User: A methionine sits on a helical stretch of the site I'm looking at, on the quinol monooxygenase YgiN from Pseudomonas.

The target sequence: MSIDIVVFFSVSAANRVELGRHFSELAAHTLNEPGCQRFEVYEQSPEAGGFALVERWQDDSAISDHMGMPYTEHFIANAKHLIEHSEVHRLTSLTRD

The starting minibinder: SLAELFRRAVVDGELTKEELMAEARRQGYSPERVQYLYDILDFAQQGFPPAVAKKLREIEAAE

Backbone model:
Amino acid sequence: MSIDIVVFFSVSAANRVELGRHFSELAAHTLNEPGCQRFEVYEQSPEAGGFALVERWQDDSAISDHMGMPYTEHFIANAKHLIEHSEVHRLTSLTRD
Amino acid sequence: SLAELFRRAVVDGELTKEELMAEARRQGYSPERVQYLYDILDFAQQGFPPAVAKKLREIEAAE
């Protein structure tokens, strides 16, 4: 059963471009993972100053594999400090079955 | 061990980040390595806790 995840990130205006570059690089690698069904990065309005990450994974094993990838760990090491706050939401579809 | 310190700080909440860093330094671990692994484990705990157990096993095996 696939797993839907939405993550909201806040970031300062000064760090937005740099964090966005890190997200783009992460997404480019992540989309090649067999267990990744969706991995899209959205930028909120400039005044809101944040990003949204919309993900879908085949199962928990796919997420575990992703968390262990070198490029994922690289992202955490080099971009996590740019993130002011994050909110992770694991979702269940109300309409899709 | 370093894996045990991380478990106490990240999973069990027995140590703050500050206490973890201080104890790891006293035990001779590289501050840079500890910070790197802490960021990974902390990020995983917030978003997907099962990955923390996997990473701790890897850290333990590398020691």

How do they fit together?

Model: Every structure and outcome here is a computed prediction, with no experiment behind it. The binder meets the target through helix 3, helix 4 and the loop between them, with its A51 against that methionine, M67. This is the working design until a step improves on it.

User: Predict the outcome of D39Y with I40Y on complex formation.

Model: It is predicted to be strongly disfavoured. In helix 3, binder D39 forms a salt bridge with target K80, while I40 rests against target E73 and I76. The variant has no reliable placement. Lost charge or added bulk could be responsible.

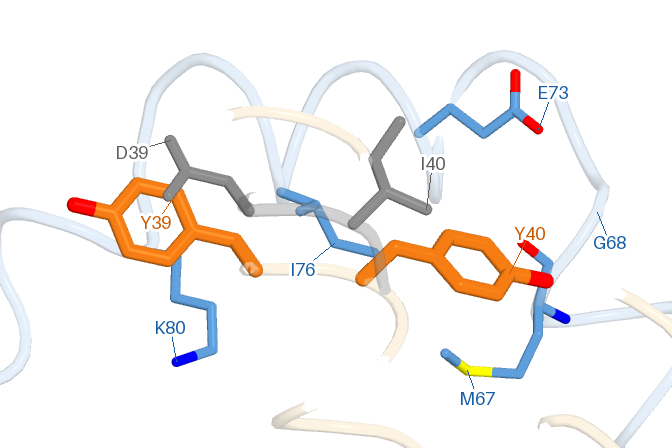
D39Y and I40Y near target E73, I76 and K80, with old side chains gray, new ones orange and target residues blue. These views use one predicted model apiece and draw its polar contacts as dashes; the description keeps to bonds found in a majority of the models.

User: Does Y36F with K54Y weaken binding?

Model: Yes, predicted binding falls sharply. Binder Y36 lies against target A77, and K54, in helix 4, pairs with target D65. The substitutions remove a hydroxyl and a positive charge together, so their effects can't be separated.

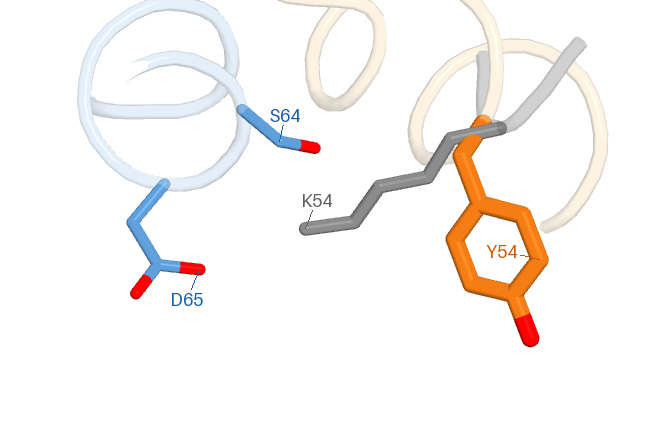
K54Y, overlaid on the working design's pose, beside target S64 and D65.

User: Is D39L with F48N an upgrade?

Model: No, a large predicted downgrade. Leucine cannot form the bridge to target K80, and asparagine replaces the loop's aromatic ring, which covers target D60, I63 and S64. Either loss could explain why the docking becomes uncertain.

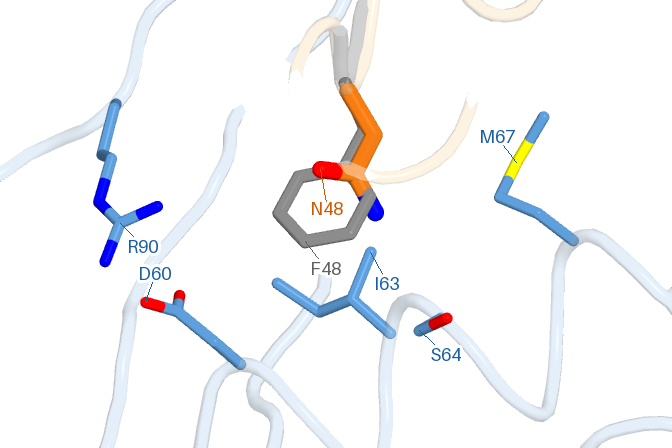
F48N, overlaid near target D60, I63 and S64.

User: What's the binding outcome of F43H with A51S?

Model: A steep predicted reduction. Binder F43, in helix 3, leans on target I76 and K80, and A51 meets target M67. Both replacements are more polar, which probably suits these greasy contacts poorly.

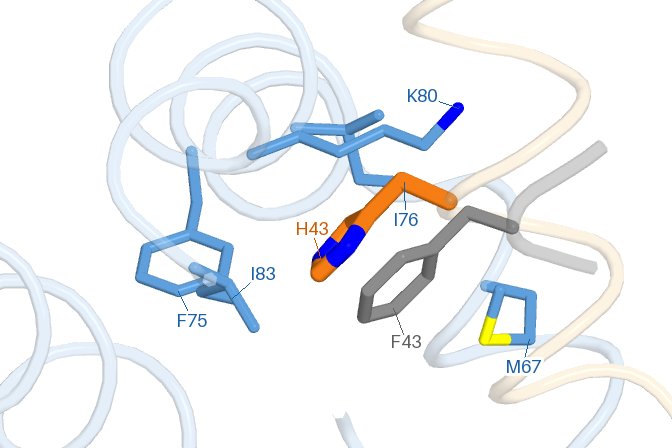
F43H, superimposed beside target M67, I76 and K80.

User: Predict how D39N alone affects complex formation.

Model: The complex is predicted to be much less favoured. Asparagine keeps roughly the shape of aspartate but drops its charge, which suggests that the attraction to target K80 matters in itself.

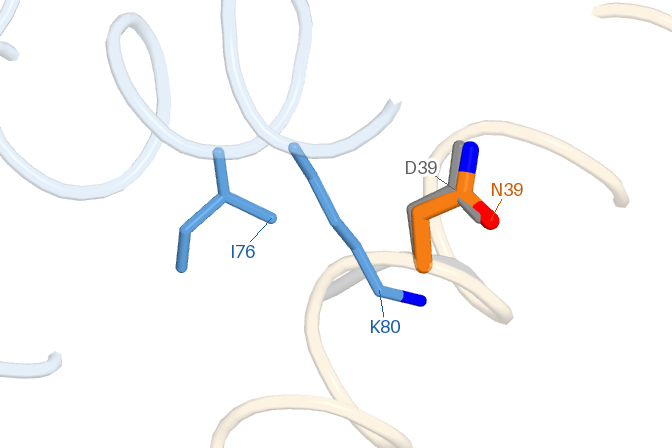
D39N, overlaid next to target I76 and K80.

User: Does Y36K with F43V weaken binding?

Model: Yes, greatly, according to the prediction. The binder gives up the rings that meet target A77, I76 and K80. A flexible, charged lysine and a short valine probably cannot cover the same surface.

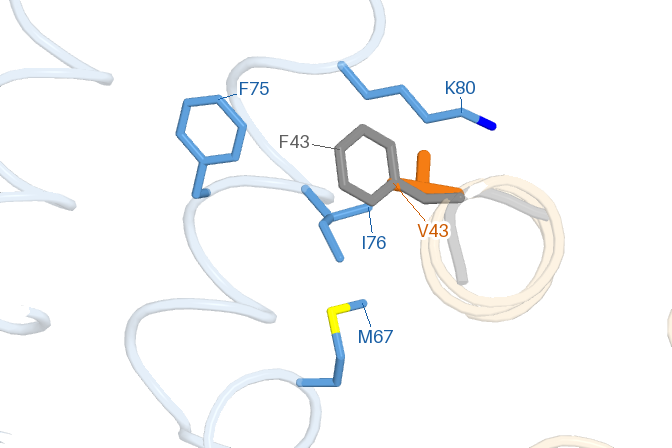
F43V, superimposed near target F75, I76 and K80.

User: Is F48D an upgrade?

Model: No, it is modelled as a severe downgrade, with no settled pose. Aspartate removes the ring lying on target I63 and would bring negative charge near target D60, plausibly adding repulsion to lost packing.

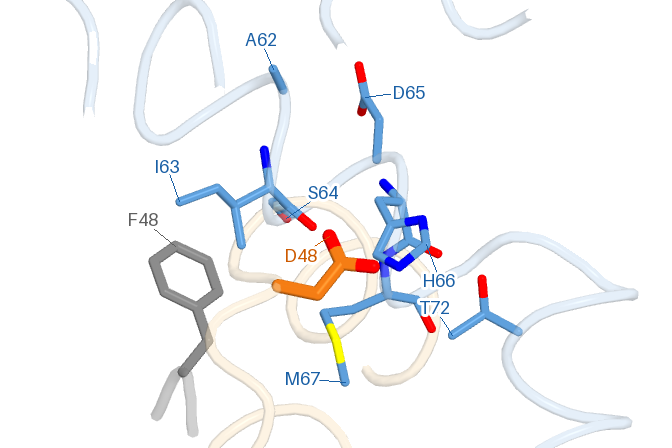
F48D, overlaid by target I63, S64 and D65.

User: What's the binding outcome of A44L?

Model: A large computed reduction. Binder A44, in helix 3, only grazes target M67. Leucine might seem a natural partner for methionine, yet the variant cannot be placed reliably. Crowding is possible, but the contacts don't explain this result.

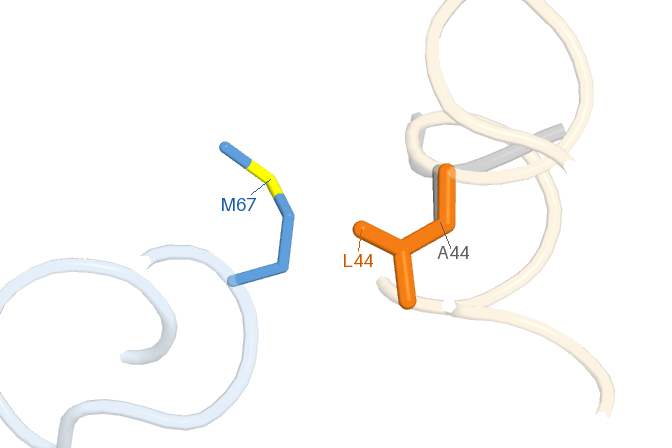
A44L beside target M67.

User: Predict the effect of F43L on complex formation.

Model: It is predicted to be heavily disfavoured. Leucine is still hydrophobic, so greasiness alone seems insufficient against target I76 and K80. The reach and flat face of phenylalanine probably count.

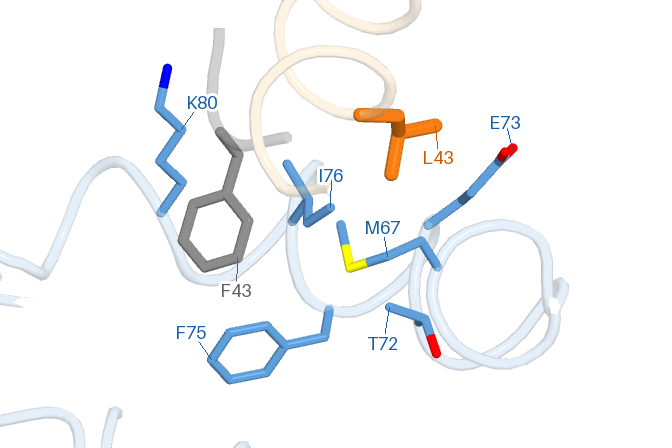
F43L, overlaid among target F75, I76 and K80.

User: Does F43Q weaken binding?

Model: Yes, binding is expected to be far weaker. Glutamine has length, but it offers a polar amide where the ring meets target I76 and K80, likely a poor substitute for a broad nonpolar face.

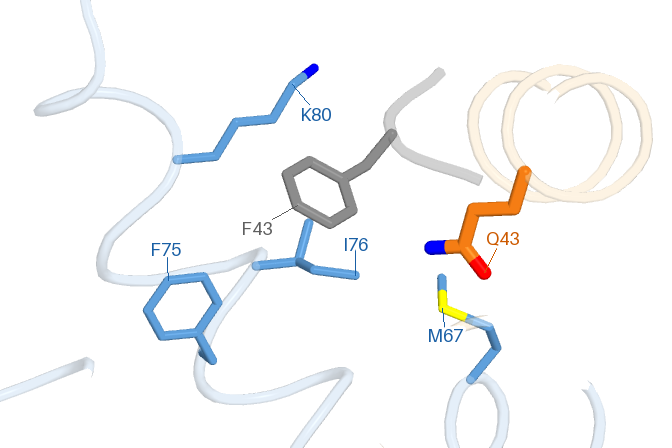
F43Q, superimposed by target M67, I76 and K80.

User: Is Y36L an upgrade?

Model: No, a major predicted downgrade. Target A77 has a very small side chain, and the binder may need tyrosine's long ring to reach it. Leucine also lacks a hydroxyl for hydrogen bonding.

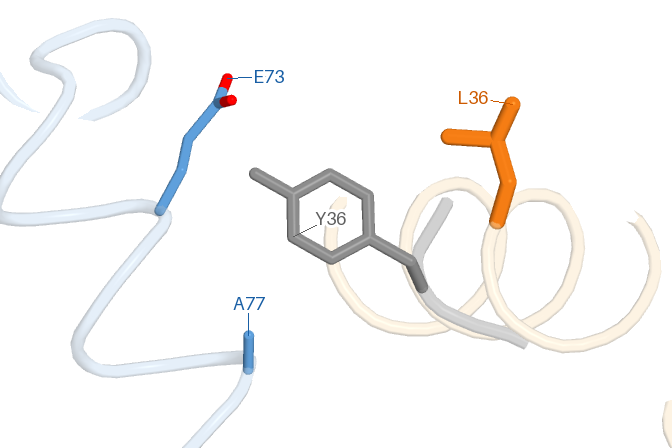
Y36L, overlaid near target E73 and A77.

User: What's the binding outcome of F48W?

Model: A sharp predicted reduction, and the docking becomes unreliable. Tryptophan stays aromatic but is larger. Together with the aspartate result, this suggests that the surface at target D60, I63 and S64 is selective about both size and chemistry.

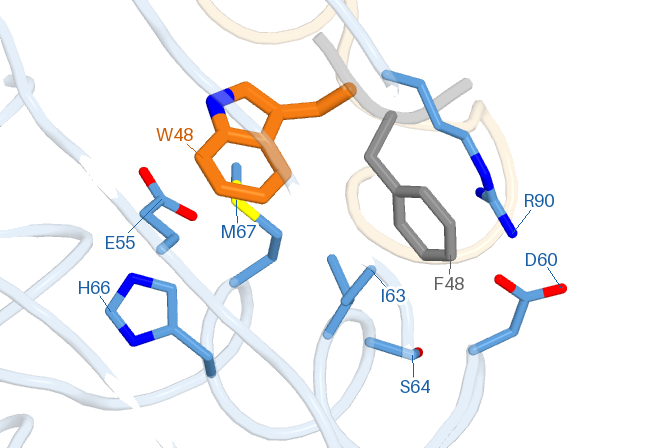
F48W, superimposed among target D60, I63, S64 and R90.

User: Predict what F43D with K54H does to complex formation.

Model: It is predicted to be strongly disfavoured. Aspartate could in principle pair with target K80, but it sacrifices the ring against target I76. Histidine, shorter than lysine and mostly neutral, is unlikely to keep the bridge to target D65.

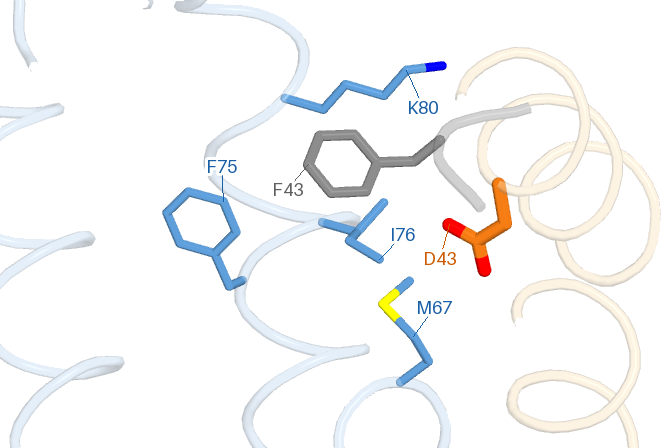
F43D, overlaid beside target I76 and K80.

User: Does K54F weaken binding?

Model: Yes, modelled binding drops a long way. Phenylalanine cannot pair with the charge on target D65. Because this substitution comes alone, it points more directly to the value of that salt bridge. The starting sequence is still the working design.

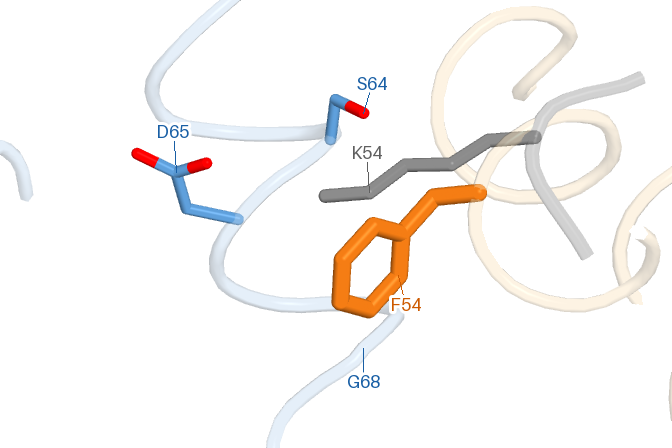
K54F, superimposed near target S64, D65 and G68.

User: Is A44Q an upgrade?

Model: Yes, a predicted upgrade, and it enters the working design. Like alanine, Q44 only brushes target M67, but binder F43 now also reaches target F75. The benefit may come from a small shift in how helix 3 sits. Glutamine is more flexible and polar than leucine, which might explain their different outcomes.

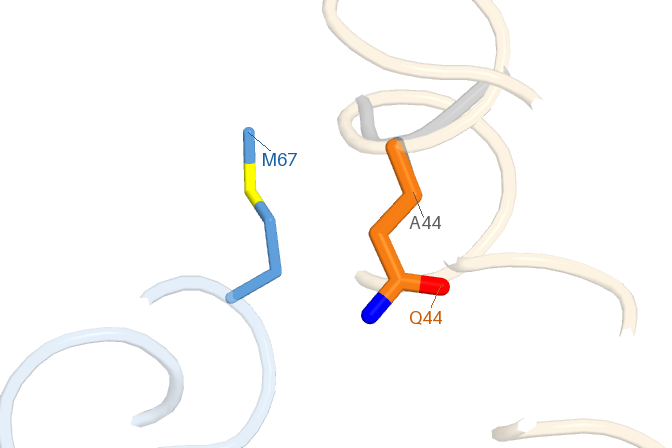
A44Q next to target M67.

User: What's the binding outcome of adding I40V and G47I?

Model: A large predicted improvement, and both are carried forward. The smaller V40 still rests on target E73 and I76. Further along helix 3, G47 hardly reaches target V88, whereas I47 settles against target F9 and M67. Binder F43 also gains contact with target F9 and M67, and Q44 now hydrogen bonds to the target backbone at M67. Isoleucine plausibly fills hydrophobic space that glycine leaves empty, while valine may let the helix sit closer. Neither is tested alone, so the credit belongs to the pair.

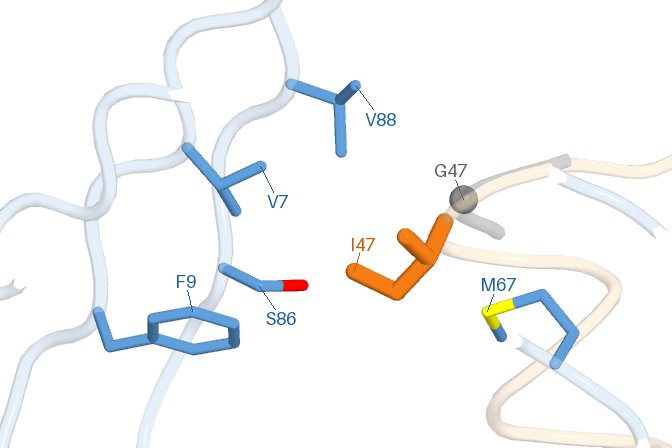
G47I among target V7, F9, M67, S86 and V88.

User: Which design is best overall?

Model: The one carrying I40V, A44Q and G47I, which has a confidently modelled interface and is predicted to be far better than the start.

Its sequence: SLAELFRRAVVDGELTKEELMAEARRQGYSPERVQYLYDVLDFQQQIFPPAVAKKLREIEAAE

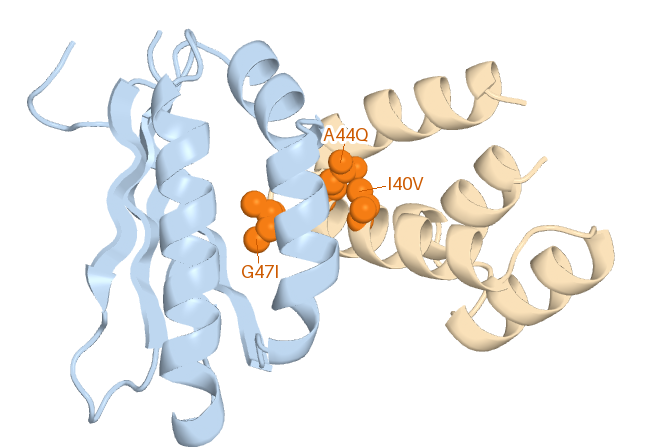
The final complex, with the target pale blue, the binder pale orange and the side chains from I40V, A44Q and G47I as orange spheres.

User: What does this target want from a binder?

Model: The predictions favour a hydrophobic centre flanked by complementary charges. In the centre, binder F43 meets target F9, M67, F75, I76 and K80, while I47 and A51 help enclose M67. They favour glutamine at binder position 44, for its hydrogen bond to the target backbone, and a compact branched side chain at 40, with valine tested only alongside I47.

Around that centre, they favour phenylalanine at 48 and tyrosine at 36, which in the final model also hydrogen bonds to target E73. Binder Q46 adds a hydrogen bond to target S86. The binder's acidic D39 and D42 pair with target K80, and its K54 and K55 pair with target D65 and E73 respectively, although positions 42, 46 and 55 are never varied.

The predictions argue against removing the charge at binder positions 39 or 54, trading the rings at 36, 43 or 48 for aliphatic or polar side chains, enlarging 48 to tryptophan, or placing leucine at 44.